# Tuning a minibinder against a Sphingobacteriales protein

The target is the signal transduction histidine kinase internal region domain-containing protein from Sphingobacteriales.

Target sequence: MFLSHLSRVYRYVLASSKKNITTLEEEMKFVASYFHLIKIRQGEAIELYTALSATDLKKGIPPVTLQLLIENAIKHNISTIKQPLKISIESSGEGFILVRNNLQLMKIAYKGTGLGLSNIRKRYELLSGSTPEINDTATSFAVRLPLLNF

Starting binder: QPPDIEVFAFGPDIFWVIDYRRGRSHILDASRPKQLERFIDILRADNVMVEFQYAGEPERIRVDGKEIARLMREEGMTMLEAVEELRRRRQ

Predicted starting complex, target first:
Amino acid sequence: MFLSHLSRVYRYVLASSKKNITTLEEEMKFVASYFHLIKIRQGEAIELYTALSATDLKKGIPPVTLQLLIENAIKHNISTIKQPLKISIESSGEGFILVRNNLQLMKIAYKGTGLGLSNIRKRYELLSGSTPEINDTATSFAVRLPLLNF
Amino acid sequence: QPPDIEVFAFGPDIFWVIDYRRGRSHILDASRPKQLERFIDILRADNVMVEFQYAGEPERIRVDGKEIARLMREEGMTMLEAVEELRRRRQ
């Protein structure tokens, strides 16, 4: 069970390296598969809330975008059963989605890469000339992503 | 005849739900009682046709939402157990 989900996630990433755009529906299927793996390892310490309009599911997004944002939230934030990391993915106005997490930053700053956000921005610029909006507060990190047309 | 709700299973507790009547989708974590109870209430609505699919498998299983809700609430079945029971009854 776990190995098959991991294999599915890797195959999606490999296949996606050949695509510039996928549907939000397909991306969400891989988000669900990725979250299943997270649940096995993290239990109740990570919460995922999703609420997407059905019309947004047919719109486009660069592949792996949501998985990278979820991974980014997990690696930069403390998550415990008492203080869960809460991640949300929601439709936000006409043709946008909002990806948000609460901030519970680790004491040792993870300075590994800014590559996830940088790669997402580059993909959007190449595909549409648009850029995701990033909004930080003291308690939350949010990225507003435009959905793309096929 | 399109379904009212599509459900994709990614494990015993993780499902992706597309609700065409409400025009919304969400990931359901059935290990969380409040999320499961809210989904069972959605299934109990009038004449809900559910199309269920295990992720990565081609077969789609059409089941009545009230029957899934009944098996889960009254007989203590998990969602997967309820779907498989209804599948067995049709074949």
């Amino acid at each position: 069970m776990f190995l098959s989900h991991l294999s599915r996630v890797y195959r999606y990433v490999l296949a996606s390296s050949k695509k510039n755009i996928t549907t939000l529906e397909e991306e969400m299927k891989f988000v669900a598969s990725y979250f299943h793996l997270i649940k096995i390892r993290q239990g109740e310490a990570i919460e995922l809330y999703t609420a997407l309009s059905a019309t947004d599911l047919k719109k486009g997004i660069p592949p792996v975008t949501l998985q990278l944002l979820i991974e980014n939230a997990i690696k930069h934030n403390i998550s415990t059963i008492k203080q869960p990391l809460k991640i949300s993915i929601e439709s936000s106005g006409e043709g946008f989605i909002l990806v948000r997490n609460n901030l519970q930053l680790m004491k040792i700053a993870y300075k590994g890469t800014g590559l996830g956000l940088s790669n997402i921005r580059k993909r959007y610029e190449l595909l549409s000339g648009s850029t995701p909006e990033i909004n930080d507060t003291a308690t939350s990190f949010a990225v507003r992503l435009p959905l793309l047309n096929f | 005849q399109p379904p009212d709700i599509e459900v994709f299973a990614f494990g015993p507790d993780i499902f992706w739900v597309i609700d065409y009547r409400r025009g919304r989708s969400h990931i359901l974590d059935a290990s969380r009682p409040k999320q499961l109870e809210r989904f069972i209430d959605i299934l109990r609505a009038d004449n809900v046709m559910v199309e269920f699919q295990y992720a990565g498998e081609p077969e789609r299983i059409r089941v009545d939402g009230k029957e899934i809700a009944r098996l889960m609430r009254e007989e203590g079945m998990t969602m997967l157990e309820a779907v498989e029971e209804l599948r067995r009854r049709r074949q």

All structures and outcomes here are computed predictions, not measurements.

## 1. p.Trp16His

Problem: Trp16, on the binder's second strand, rests against target Glu25, Met28, Lys29 and Leu57. Would a p.Trp16His variant beat the starting design, our first template?

Solution: Probably not; it is predicted to fall far short. No reliable binding pose emerges, perhaps because the smaller, more polar histidine cannot cover this patch.

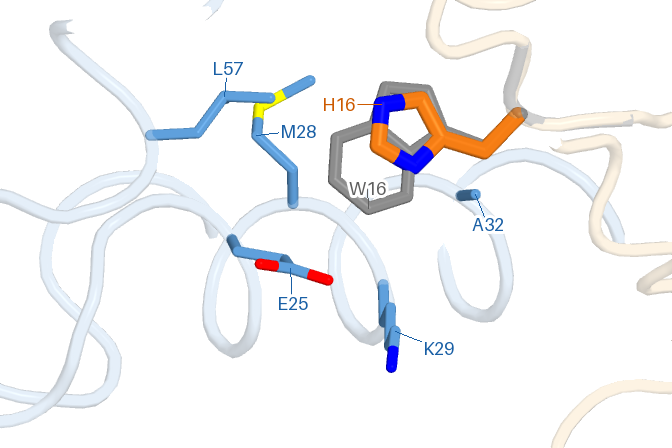
p.Trp16His overlaid on the template's pose, old side chain gray and new orange, with target Glu25, Met28, Lys29 and Leu57 in blue. Throughout, dashed lines are the polar contacts of just the one model drawn; the text counts only contacts that most of the models share.

## 2. p.Ser25Met

Problem: Ser25, on the binder's third strand, hydrogen-bonds to the backbone of target Leu52 through both backbone and side chain. Does p.Ser25Met make a better or worse binder?

Solution: A worse one, by prediction. Methionine keeps the backbone pairing and touches target Leu24, Leu52, Ser53, Ala54 and Leu57, but its bulk may strain the fit.

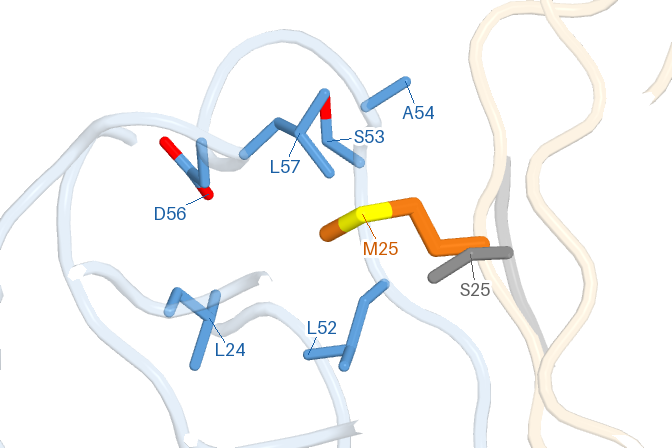
p.Ser25Met near target Leu24, Leu52, Ser53, Ala54 and Leu57.

## 3. p.Phe8Trp

Problem: Phe8, on the binder's first strand, leans on target Lys29. Will p.Phe8Trp let the binder engage more strongly?

Solution: Yes, binding is predicted to strengthen, and this variant becomes the template. The partner is still Lys29; the broader ring may cover its hydrocarbon stem better.

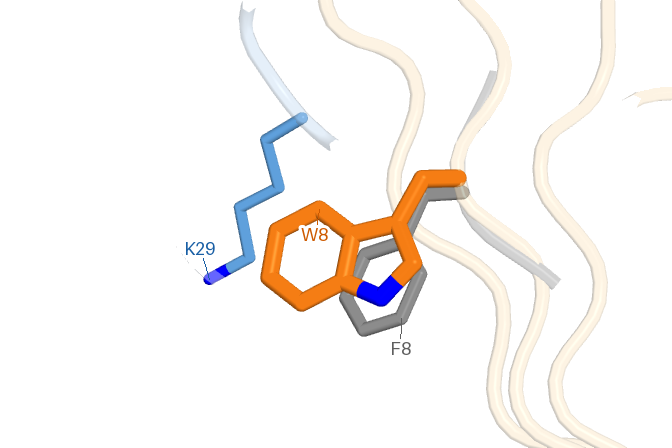
p.Phe8Trp beside target Lys29.

## 4. p.Trp16His

Problem: In the new template, Trp16 touches target Met28, Lys29 and Leu57. If built, would p.Trp16His outperform this template?

Solution: Probably not; it is expected to trail badly. Again the binder has no dependable placement, suggesting that its Trp8 cannot compensate for losing Trp16.

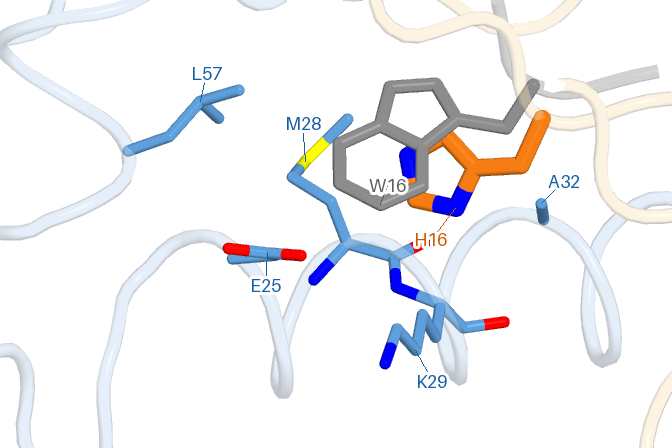
p.Trp16His overlaid on the template's pose, near target Met28, Lys29 and Leu57.

## 5. p.Ile14Leu

Problem: Binder Ile14, on the second strand, meets Phe35, His36 and Lys39 of a target helix. Is the binder better or worse with p.Ile14Leu?

Solution: Far worse, as modelled, with no trustworthy pose. Leucine is the same size, so isoleucine's shape or its greater preference for strands may be what matters.

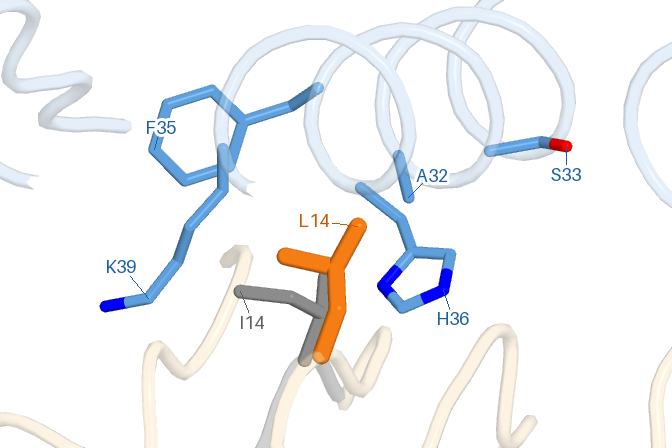
p.Ile14Leu overlaid on the template's pose, near target Phe35, His36 and Lys39.

## 6. p.Trp16Gln

Problem: Binder Trp16 covers target Met28, Lys29 and Leu57. Will p.Trp16Gln tighten binding?

Solution: No, predicted binding is far weaker, and the pose is uncertain. Together with histidine, glutamine suggests that this site needs a large hydrophobic surface.

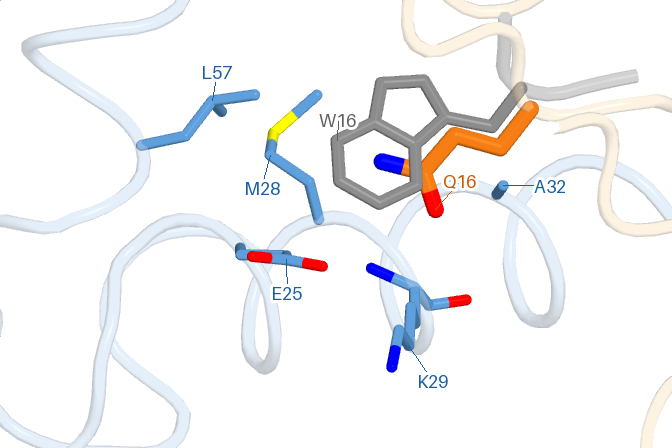
p.Trp16Gln overlaid on the template's pose, near target Met28, Lys29 and Leu57.

## 7. p.Gly23Asp

Problem: Binder Gly23, on the third strand, pairs backbone to backbone with target Ala54. Would p.Gly23Asp beat the template?

Solution: Most likely yes, by prediction, and the mutation is kept. Aspartate preserves the pairing, contacts target Ser53 and Ala54, and adds hydrogen bonds to Thr55 and the Ala54 and Thr55 backbones. Binder Tyr20 also reaches Ala54. The gain could reflect these contacts or the replacement of a flexible glycine.

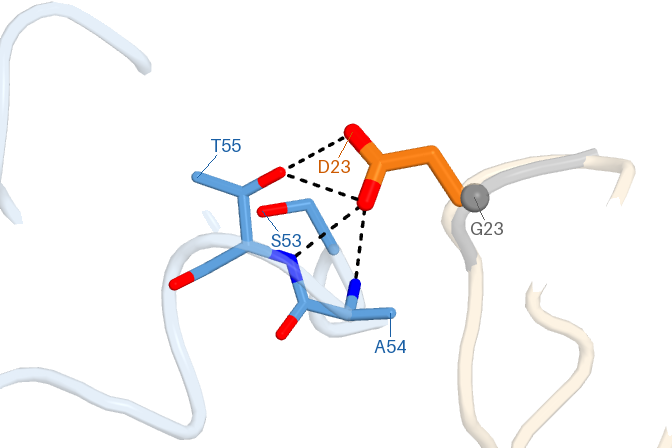
p.Gly23Asp beside target Ser53, Ala54 and Thr55.

## 8. p.Ser25Ala

Problem: Binder Ser25 bonds to target Leu52's backbone through its own backbone and hydroxyl. Does p.Ser25Ala improve or worsen the binder?

Solution: It improves predicted binding and joins the template. Alanine keeps the backbone pairing and touches target Leu57; a small nonpolar group seems to suit this spot.

Elsewhere, binder Ile14 meets target Ala32, binder His26 meets target Thr50, and binder Asp23 trades packing against target Ser53 for a hydrogen bond. Binder Phe10 loses a hydrogen bond to target His36, and binder Tyr20 leaves target Ala54.

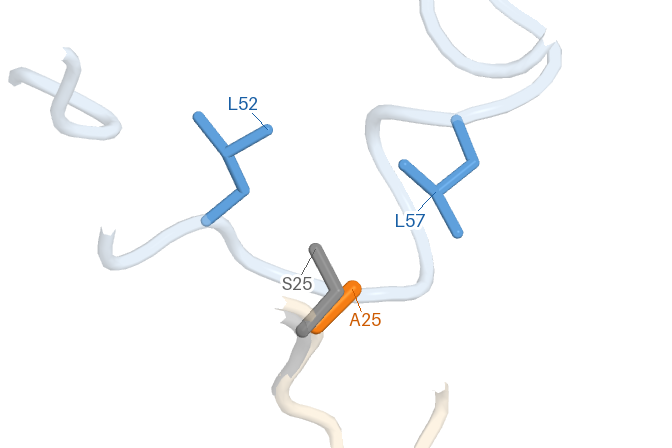
p.Ser25Ala near target Leu52 and Leu57.

## 9. p.Ile27Val

Problem: Binder Ile27, on the third strand, nestles among target Met28, Val31, Ala32 and Thr50, its backbone bonded to Thr50. Will p.Ile27Val strengthen the interaction?

Solution: No, predicted strength is about the same, so Ile27 stays. Valine loses Met28 and Val31 but reaches target Leu48, which may compensate.

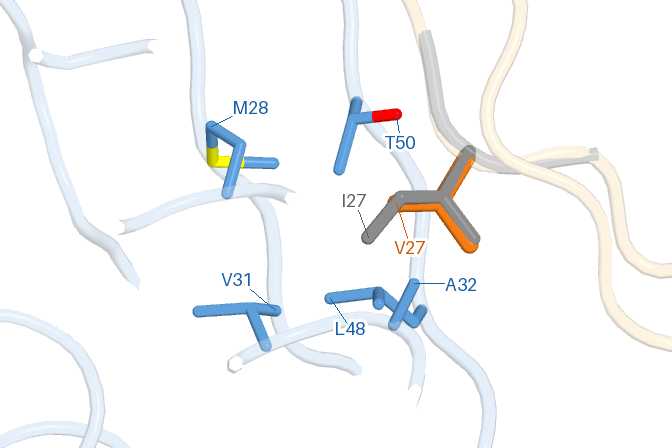
p.Ile27Val among target Met28, Val31, Ala32, Leu48 and Thr50.

## 10. p.Ala25Phe

Problem: Binder Ala25 pairs with target Leu52 and touches Leu57. Would a p.Ala25Phe variant outdo the template?

Solution: Probably not; it is computed to be far weaker. The pairing survives and phenylalanine contacts target Met28, Leu52 and Leu57, but binder Trp16 loses Leu57. The ring may crowd that tryptophan.

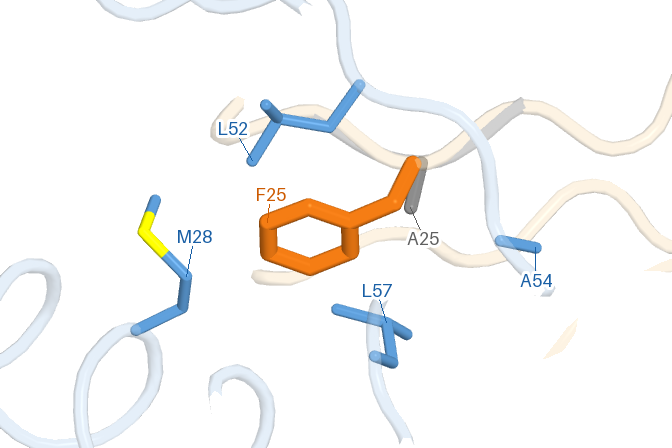
p.Ala25Phe near target Met28, Leu52 and Leu57.

## 11. p.Arg32His

Problem: Arg32, in a binder loop, lies against target Glu47 and forms a salt bridge with it. Does p.Arg32His give a better or worse binder?

Solution: Neither; predicted binding stays comparable, and Arg32 remains. Histidine instead touches and hydrogen-bonds to target Tyr49, possibly an even trade.

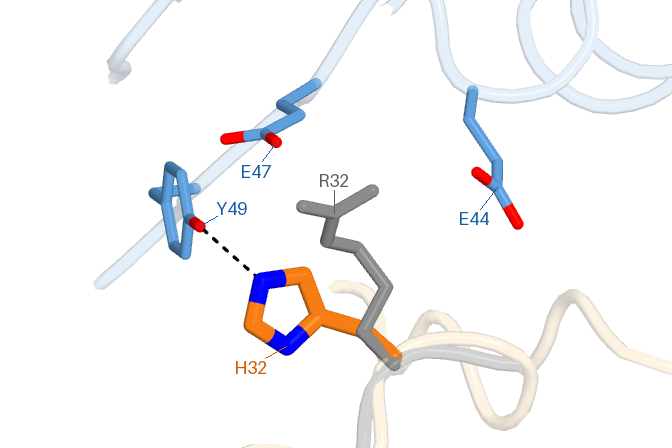
p.Arg32His near target Glu44, Glu47 and Tyr49.

## 12. p.Arg24Gln

Problem: Binder Arg24, on the third strand, grazes target Leu52 and Ala54. Will p.Arg24Gln give a firmer hold?

Solution: No, a similar hold is expected, and the template stands. Glutamine makes the same marginal contacts, so this side chain probably contributes little.

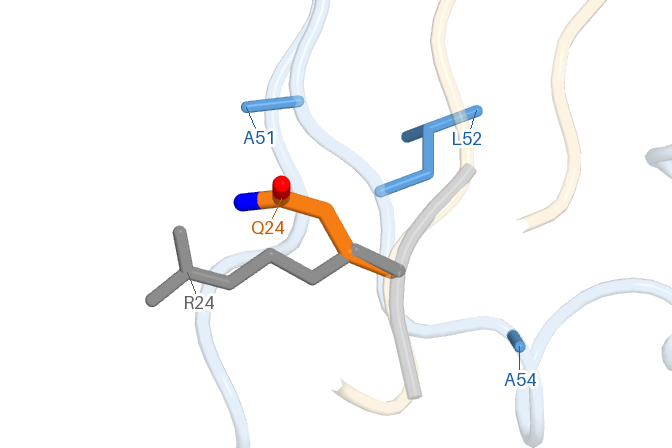
p.Arg24Gln near target Ala51, Leu52 and Ala54.

## 13. p.Gly11Met

Problem: Gly11, in a binder loop, just brushes target His36. Would p.Gly11Met surpass the template?

Solution: Probably not; it is predicted to fall short. Methionine touches target His5 and His36, and binder Asp13 gains a salt bridge to target Lys39. These contacts don't explain the decline; the loop may need glycine's flexibility.

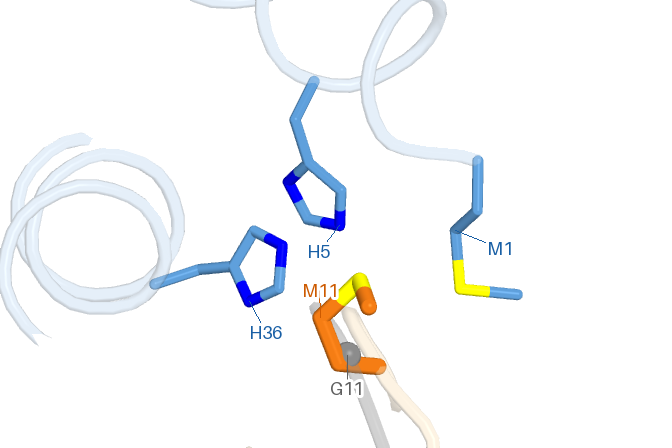
p.Gly11Met near target Met1, His5 and His36.

## 14. p.His26Ser

Problem: Binder His26, on the third strand, sits against target Thr50. Does p.His26Ser help or hurt?

Solution: Neither; modelled binding is comparable, so His26 stays. Serine still reaches Thr50, suggesting that the ring is dispensable.

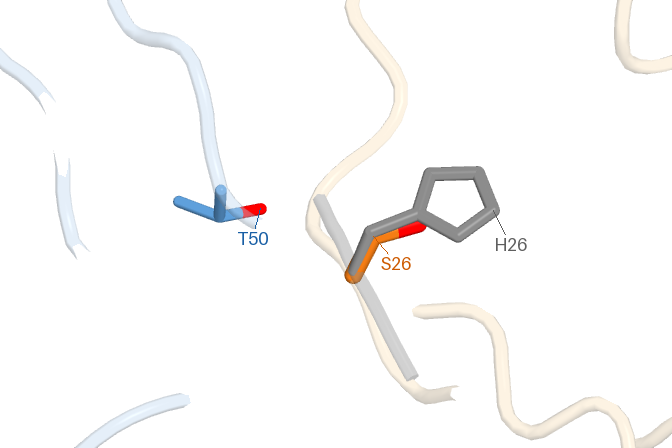
p.His26Ser beside target Thr50.

## 15. p.Asp23Ser

Problem: Binder Asp23 pairs with target Ala54, while its side chain hydrogen-bonds to Ser53 and the Ala54 and Thr55 backbones. Will p.Asp23Ser make the binder engage more strongly?

Solution: No, about as strongly by prediction, and Asp23 is retained. Serine keeps only the backbone pairing, so aspartate's earlier gain may owe more to replacing glycine than to extra hydrogen bonds.

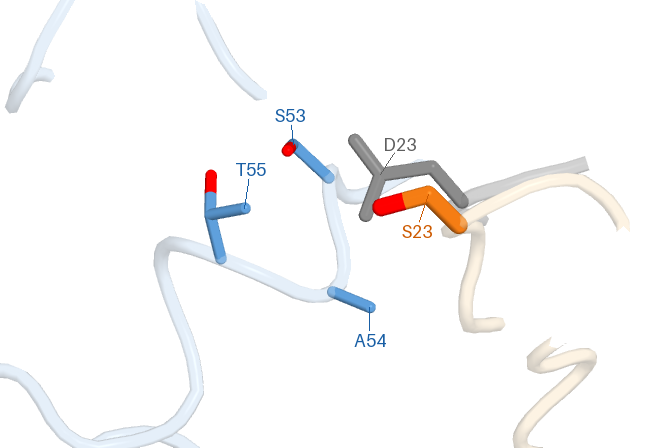
p.Asp23Ser beside target Ser53, Ala54 and Thr55.

## What the target wants

The best design carries p.Phe8Trp, p.Gly23Asp and p.Ser25Ala. Its interface is confidently modelled, and it is predicted to bind far better than the starting design.

Final sequence: QPPDIEVWAFGPDIFWVIDYRRDRAHILDASRPKQLERFIDILRADNVMVEFQYAGEPERIRVDGKEIARLMREEGMTMLEAVEELRRRRQ

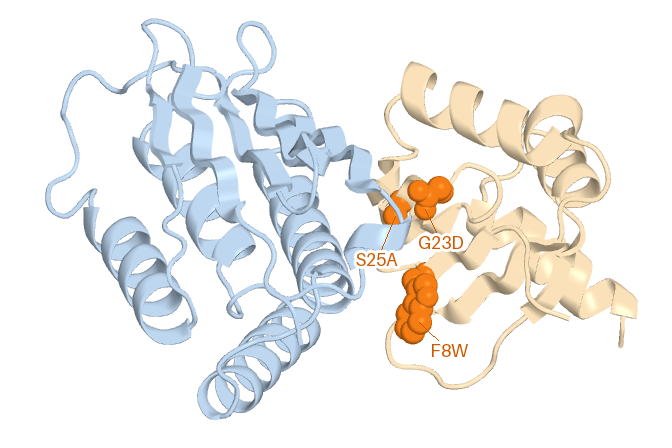
The final complex, target pale blue and binder pale orange, with the mutated side chains as orange spheres.

The predictions favor a sheet that lays hydrophobic side chains against the target's helices and pairs its edge with the backbone of target Leu52 and Ala54. Binder Trp16, over target Met28, Lys29 and Leu57, and binder Ile14, against target Ala32, Phe35 and His36, appear to be the anchors.

Elsewhere on the binder, they favor tryptophan at 8, aspartate or serine at 23, a small nonpolar alanine at 25, and isoleucine or valine at 27. Positions 24, 26 and 32 each tolerate the one substitution tried. Binder Phe10, Ile18, Asp29 and Ser31 also make contact, but are untested.

The changes to avoid, by prediction, are smaller polar residues at 16, leucine at 14, and bulk at 25 or 11, even when that bulk adds contacts.